# A minibinder against the sheet and loops of a Ruficoccus DUF3168 protein

The site on this DUF3168 domain-containing protein from Ruficoccus poses a mixed chemical problem. Exposed β-strands present hydrophobic side chains alongside small polar ones, while a neighbouring helix and loops add amides and carboxylates. A binder has to cover the greasy surface without stranding the polar groups around it. All the complexes here are models, and all the outcomes are predictions drawn from them, not measurements.

Target sequence: MKLSEVIPAVTAQLRTDAFLVELEIIANISADHNRRLESALKEKGLCLVLVQSSGSAPKADSPRLLLHNEVVVSVLENPTQNKTGENALQVAERVLEVLHQASWATERGLRHVLQVDTPAYEAGPLDSGLILYFCNFQVKTIQP

Starting binder, 70 residues: SIKELFKRMMERLEREYGNPGDPLYNEAKSAFDAFLENPGDISAQLNFLIRERIYVKHFLRRRRRRRRRR

In silico complex, binder last:
Amino acid sequence: MKLSEVIPAVTAQLRTDAFLVELEIIANISADHNRRLESALKEKGLCLVLVQSSGSAPKADSPRLLLHNEVVVSVLENPTQNKTGENALQVAERVLEVLHQASWATERGLRHVLQVDTPAYEAGPLDSGLILYFCNFQVKTIQP
Amino acid sequence: SIKELFKRMMERLEREYGNPGDPLYNEAKSAFDAFLENPGDISAQLNFLIRERIYVKHFLRRRRRRRRRR
């Protein structure tokens, strides 16, 4: 699996959940994301943001590029707007359950397995009325 | 205010974990500078929080390895 395929694969896995499929899922923080984020929080009071934050090479002498990739799924809630029936912590739990051990077959018969990292989740600082949880994952990838 | 909080976080990051040669430190610093340009931008706030957390985790893992080798 190429590095550019990780976020799309995680997004697709999140959309297999009957609740999470209804949420706005924003991939990578880049230009134009502020309007999408604000709109999602106004409409449903919940939003997911996915970031592929780093990749490390545990074995520098490997003939193939093997990377440990960090993926962070942020759960944002505006509790005054959220009428879905699930709060940020419940949504974070869904994210952890849906993604833990999710796997994708490679062309060479290996499996890329997404695993909960340490810490599994953590609250972010309170923003003006917003609630934030980070859900942390890692996945090992081998370049083709 | 969120601006004051993030300024204190960045000041602590520089004081306790500063490493200008580390690309992850530079990403956190750049995210902070971008936040200061638009402090009401929720995406800028989130990006700084994510980059700061990544760098602190990275720094602490590296420091633990150094202590074991001594």

The binder meets the target mainly through its third helix, which runs from the target's N34, across V49, V51 and F134 on the sheet, to the acidic E70 and D117. The binder's first helix touches the target loop bearing P125 and D127. Each step modifies the current lead, initially this starting design, and is compared with it.

## The third helix and the loop contact beside it

The first step puts N47->E on the binder, and predicted binding goes down against the current lead. N47, in the third helix, rests against the target's I29. With glutamate there, the model cannot place the binder reliably. A charge beside isoleucine may be awkward in this setting, but so small a contact hardly explains the result, and N47 stays.

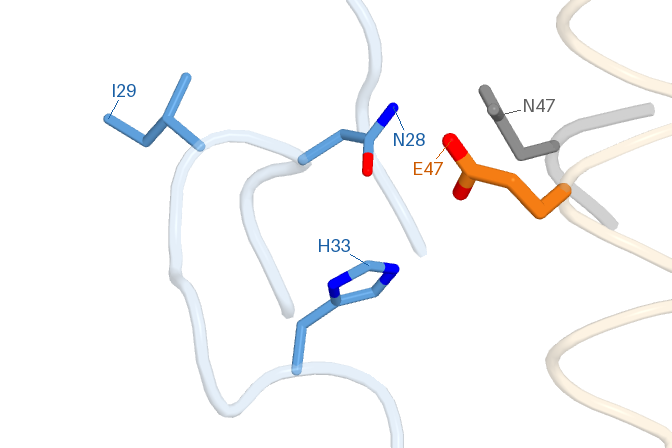
N47->E near the target's N28, I29 and H33, with the old side chain in gray, the new one in orange and target residues in blue. These views use one predicted model apiece and draw its polar contacts as dashes; the text counts only contacts that most of the models share.

If L5->I is introduced into the first helix, binding is expected to stay about the same. Both isomers lie against the target's P125. The binder's I2 also reaches P125, its Q45 hydrogen-bonds to the backbone of target D127, and its L49 meets target F134, but these additions bring no net gain. The lead keeps leucine.

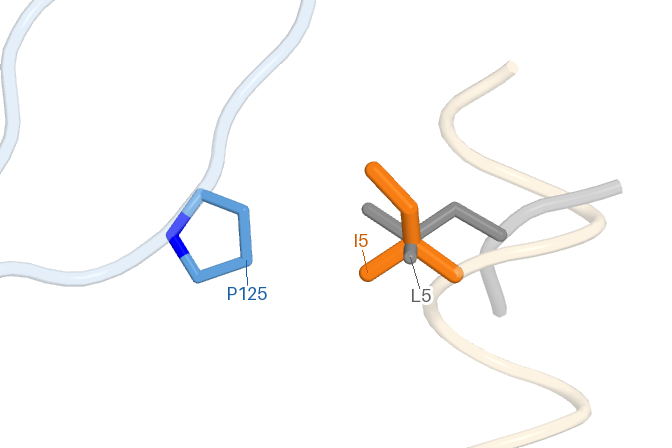
L5->I beside the target's P125.

Applied together, S43->V and L46->I in the third helix are predicted to be very detrimental. The binder's S43 touches the target's N34 and shares a backbone hydrogen bond with it, while L46 sits among target I29, V49, L76, L132 and F134. The variant has no dependable placement. Both new side chains are β-branched, which could spoil a close fit, though neither can be blamed individually. Both are dropped.

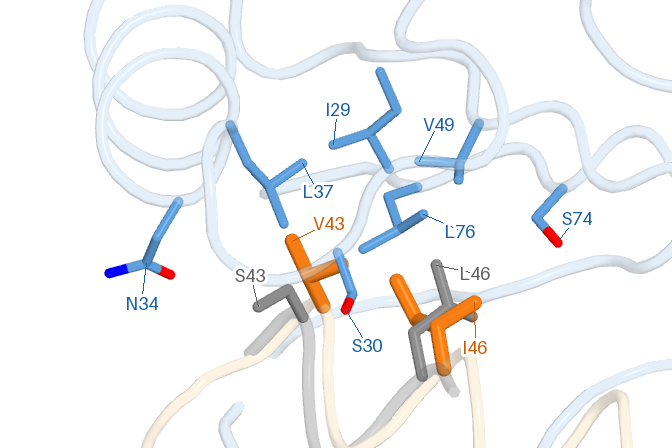
L46->I and S43->V among the target's I29, S30, N34, L37, V49, S74 and L76.

## The acidic patch and the sheet

With K57->R, farther along the third helix, predicted binding is flat against the current lead. Lysine forms a salt bridge with the target's D117. Arginine preserves it, and its broader guanidinium group also touches and hydrogen-bonds to target N136. The chemistry looks suitable, but it is not enough alone to displace the lead.

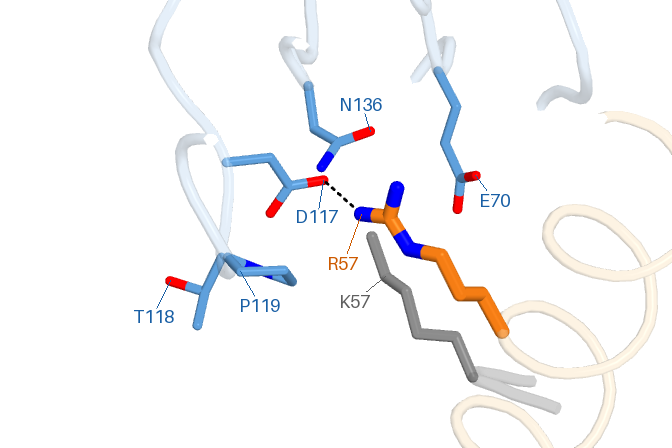
K57->R with the target's E70, D117, T118, P119 and N136.

If I50->T and K57->R are introduced together, binding is predicted to improve. The binder's I50 touches target V51 and F134, whereas the smaller threonine touches only V51. R57 again engages target D117 and N136. Elsewhere, the binder's I42 gains target L126, its I54 gains V72, and its Q45 bonds to the D127 backbone.

Since arginine alone was neutral, threonine seems to make the difference, either by itself or in concert with R57. Less bulk may let the helix settle better onto the sheet. Both replacements are carried forward in a new lead.

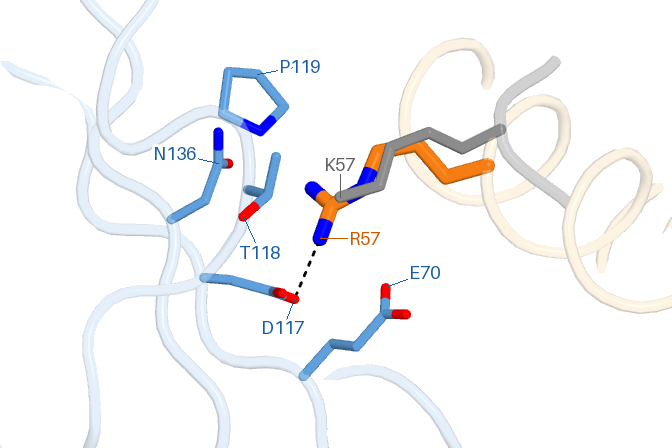
The K57->R replacement from this pair, with the target's E70, D117, T118, P119 and N136.

## Around the target's P125 and D127 loop

Q45->E in the third helix is predicted to be detrimental. The binder's glutamine hydrogen-bonds to both the backbone and side chain of target D127. Glutamate retains the backbone bond but brings a negative charge up against the aspartate. Repulsion is the likely cost, and a hydrogen bond gained between binder R53 and target N136 does not make up for it. Q45 stays.

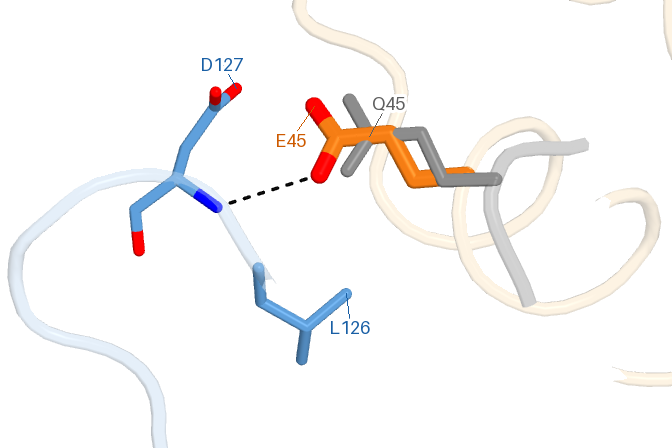
Q45->E beside the target's L126 and D127.

L5->I returns, now on the lead carrying T50 and R57, and predicted binding goes down. This time isoleucine fails to hold leucine's contact with target P125, although binder L24 meets target S54 and binder R53 bonds to target N136. Isoleucine's reach appears marginal, adequate in one pose and insufficient in another. Leucine is retained.

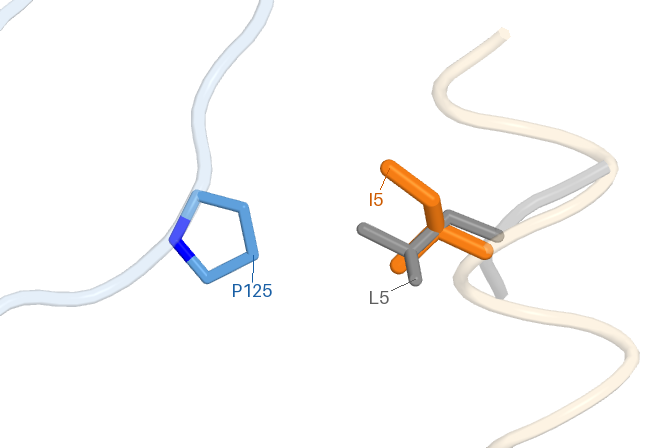
L5->I on the lead carrying T50 and R57, next to the target's P125.

If I42->Q and R51->L are introduced into the third helix, binding is expected to weaken sharply. The binder's I42 nestles among target L37, L126 and L130, while its R51 only grazes target V51 and Q52. No convincing complex emerges. Putting an amide into a cluster of leucines is the more obvious suspect, but the pair does not isolate it, and neither replacement is kept.

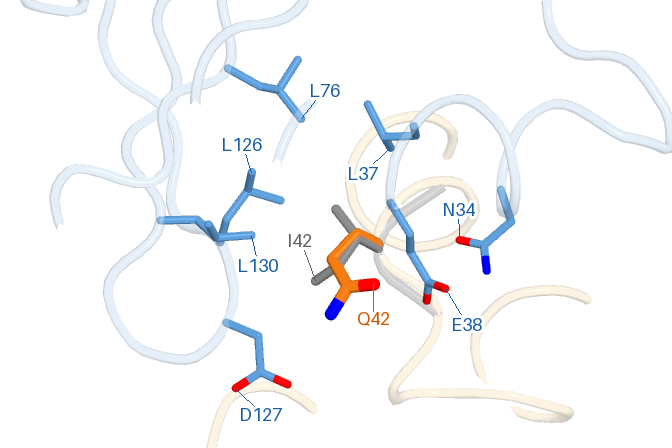
I42->Q, with the variant overlaid on the earlier pose, among the target's N34, L37, E38, L76, L126, D127 and L130.

For L5->W, the prediction is a severe loss of binding. Leucine's contact with target P125 gives way to a model with no settled binding position. Aromatic rings often stack well on proline, but the indole may be too large here, or may disturb the binder's own helical packing. The lead is unchanged.

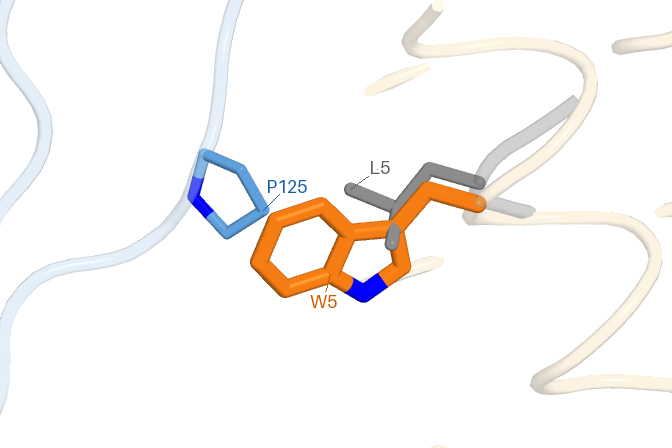
L5->W beside the target's P125.

## The contact face of the third helix

R53->S with R57->Y sends predicted binding far below the current lead. The binder's R53 lies against target F134 and forms a salt bridge with E122, while R57 engages target D117 and N136. The variant cannot be docked with any assurance. Removing both positive charges opposite an acidic surface is a plausible cause, but this step cannot say whether both arginines matter. The pair is discarded.

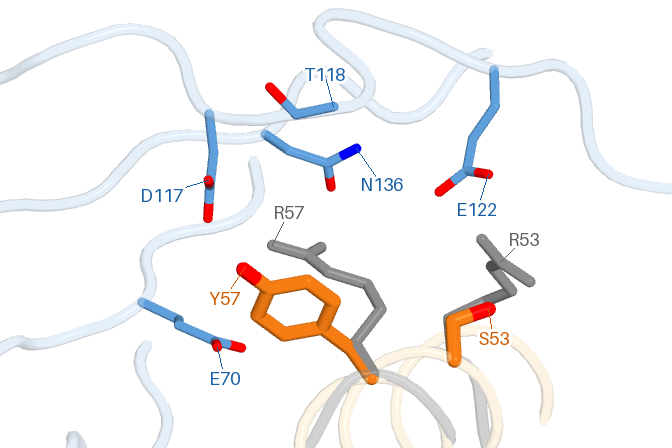
R57->Y and R53->S, superposed on the earlier pose, with the target's E70, D117, T118, E122 and N136.

If Q45->Y is introduced, binding is predicted to fall steeply. Glutamine's hydrogen bonds to target D127 give way to an uncertain pose. Tyrosine can donate a hydrogen bond too, but its rigid ring probably cannot put the donor in the same place. Together with the glutamate result, this argues for keeping a neutral, flexible amide.

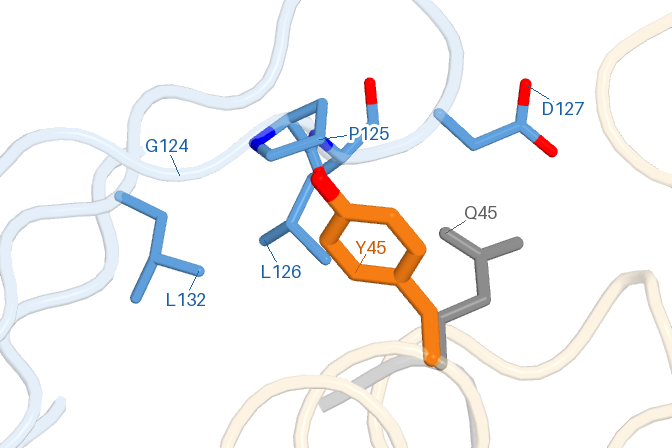
Q45->Y, laid over the earlier pose, beside the target's G124, P125, L126, D127 and L132.

The combination of L49->F and R51->W is predicted to be strongly detrimental. The binder's L49 fits against target P125 and F134, and its R51 skims the sheet at the edge of the interface. With both aromatics, the model loses a definite arrangement. Crowding is a reasonable guess, though it could arise at either position, and neither is adopted.

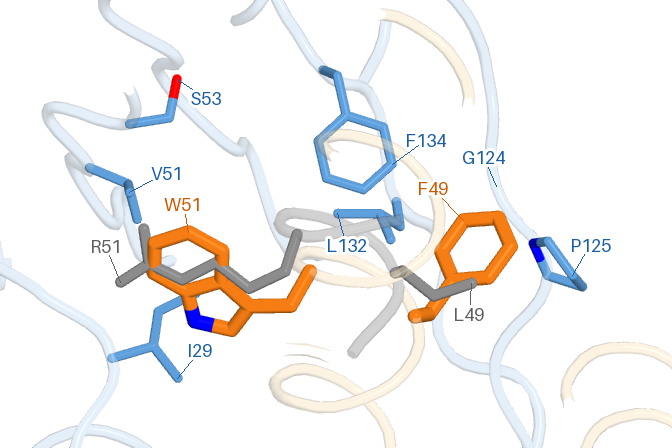
L49->F and R51->W with the target's I29, V51, S53, G124, P125, L132 and F134.

With T50->F on the binder, predicted binding drops a long way. Threonine sits against target V51, and phenylalanine yields no trustworthy pose. The surface is hydrophobic, yet threonine was favored over isoleucine and the ring fares badly. This suggests that space matters more than greasiness here, so T50 stays.

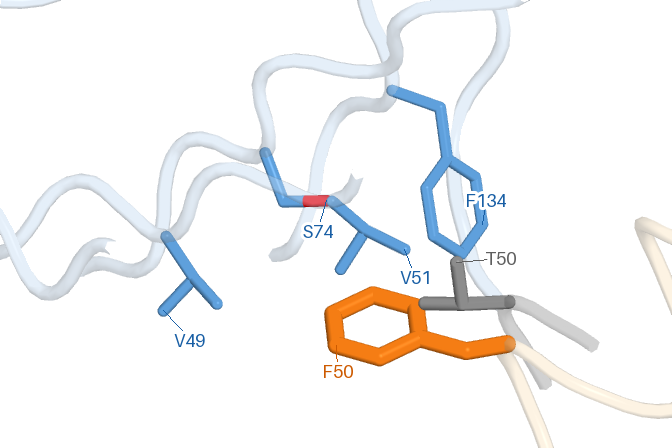
T50->F facing the target's V49, V51, S74 and F134.

If S43->T and R61->H are introduced, binding is expected to become much weaker. These residues hold opposite ends of the interface: binder S43 hydrogen-bonds to target N34, and binder R61 forms salt bridges with target E70 and D117. The variant's position is unresolved. Threonine adds a methyl group at a close contact, and histidine is shorter than arginine and mostly uncharged. Either could be responsible, and both are set aside.

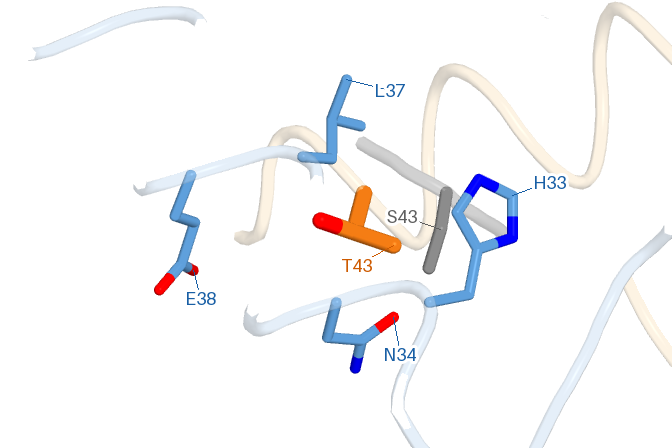
S43->T beside the target's H33, N34, L37 and E38.

L46->A is predicted to be highly detrimental. The binder's leucine fills the patch formed by target V49, L76, L132 and F134, and with alanine the model finds no reliable fit. A methyl group would presumably leave much of that patch uncovered. This single replacement is direct evidence for L46 as a hydrophobic anchor, and the lead retains it.

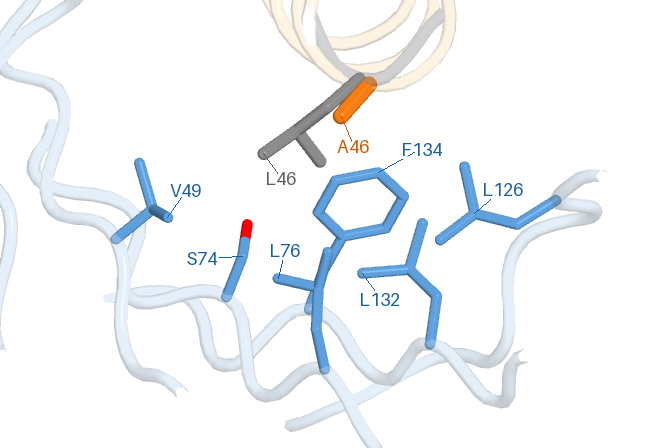
L46->A, overlaid on the earlier pose, facing the target's V49, S74, L76, L126, L132 and F134.

## The flanks of the third helix

N47->W leaves predicted binding level with the current lead. Asparagine touches target I29, whereas tryptophan makes no lasting target contact, and binder I54 loses target V72. That so large a residue is tolerated suggests it can point toward solvent. It offers no advantage and is not kept.

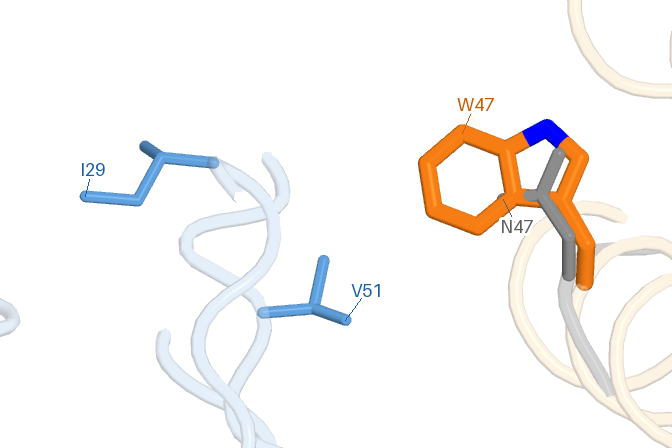
N47->W near the target's I29 and V51.

If R53->N is introduced, binding is predicted to improve. The binder gives up its salt bridge to target E122, but asparagine still touches target F134 and hydrogen-bonds to N136. One turn along the helix, binder R57 gains a salt bridge to target E70 and a contact with P119. A shorter, neutral neighbour may let R57 sit better in the acidic patch. N53 is carried forward in the new lead.

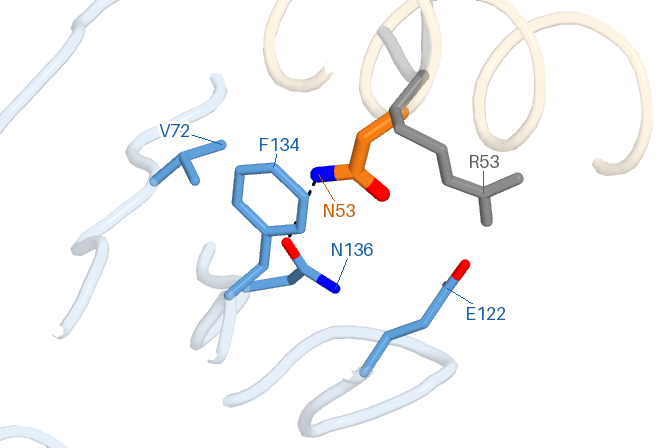
R53->N with the target's V72, E122, F134 and N136.

Applied to this lead, N47->E is predicted to be beneficial. Neither asparagine nor glutamate now holds a persistent contact with the target, so the contacts do not explain the gain. Glutamate might stabilize the helix, perhaps by pairing with the binder's own R51. The same replacement hurt the starting design, so its effect evidently depends on its surroundings. E47 joins the lead.

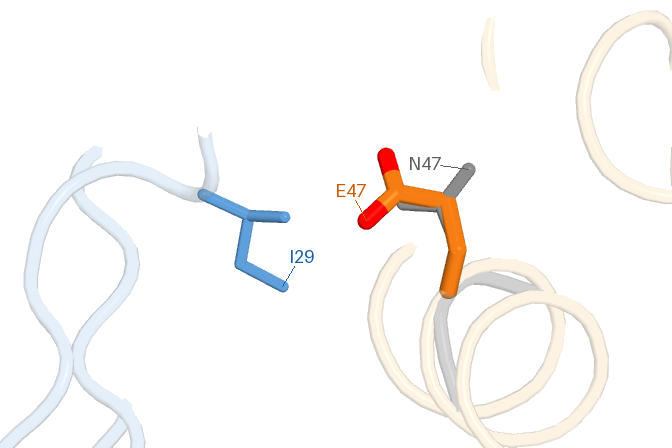
N47->E on the lead carrying N53, near the target's I29.

With D41->S, in the loop preceding the third helix, predicted binding is essentially unchanged. The binder's aspartate lies near the like-charged target E38. Serine removes that pairing without making a stable contact of its own, and binder I54 picks up target E70. The repulsion seems to cost little, and D41 stays.

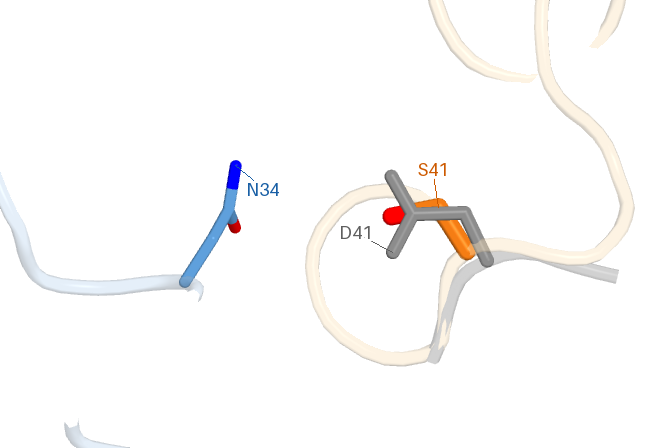
D41->S near the target's N34.

## What the target asks of a binder

The best design overall carries N47->E, I50->T, R53->N and K57->R. It is predicted to bind far better than the starting design, and its interface is modelled with confidence.

Final binder: SIKELFKRMMERLEREYGNPGDPLYNEAKSAFDAFLENPGDISAQLEFLTRENIYVRHFLRRRRRRRRRR

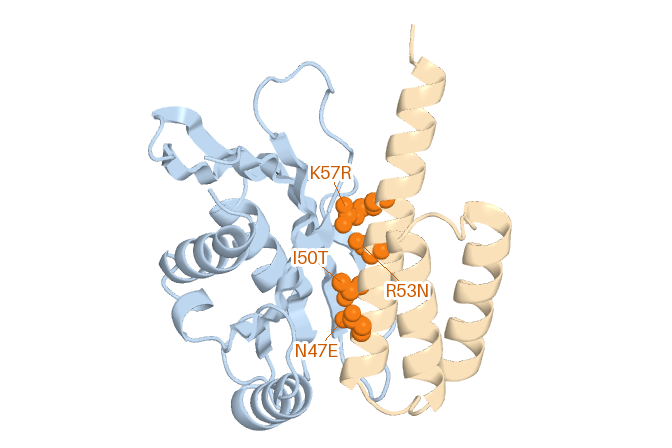
The whole final complex, with the target in pale blue, the binder in pale orange and the side chains that differ from the start as orange spheres.

The predictions favor an aliphatic centre. The binder's L46 covers target V49, L76 and L132, with I42 against the target's L126 and L130, L49 against P125, L132 and F134, and L5 against P125. Of these, only L46 and L5 were tested singly. Over the sheet, the models prefer compact polar residues on the binder: threonine at 50 against target V51, and asparagine at 53 against target F134.

At the edges, the favored binder has a neutral amide at 45 for the target's D127, serine at 43 for N34, and arginines at 57 and 61 for E70 and D117, although the evidence for S43 and the arginines rests mainly on contacts and paired replacements. Binder position 47 is peripheral, and glutamate helps there only in the remodelled background.

The predictions argue against shrinking the binder's L46, placing an acid opposite target D127, removing the positive charges at binder positions 53 and 57 together, and putting large aromatics at binder positions 5, 45 or 50. On this surface, modelled binding appears to depend more on side chains that fit than on added hydrophobic bulk.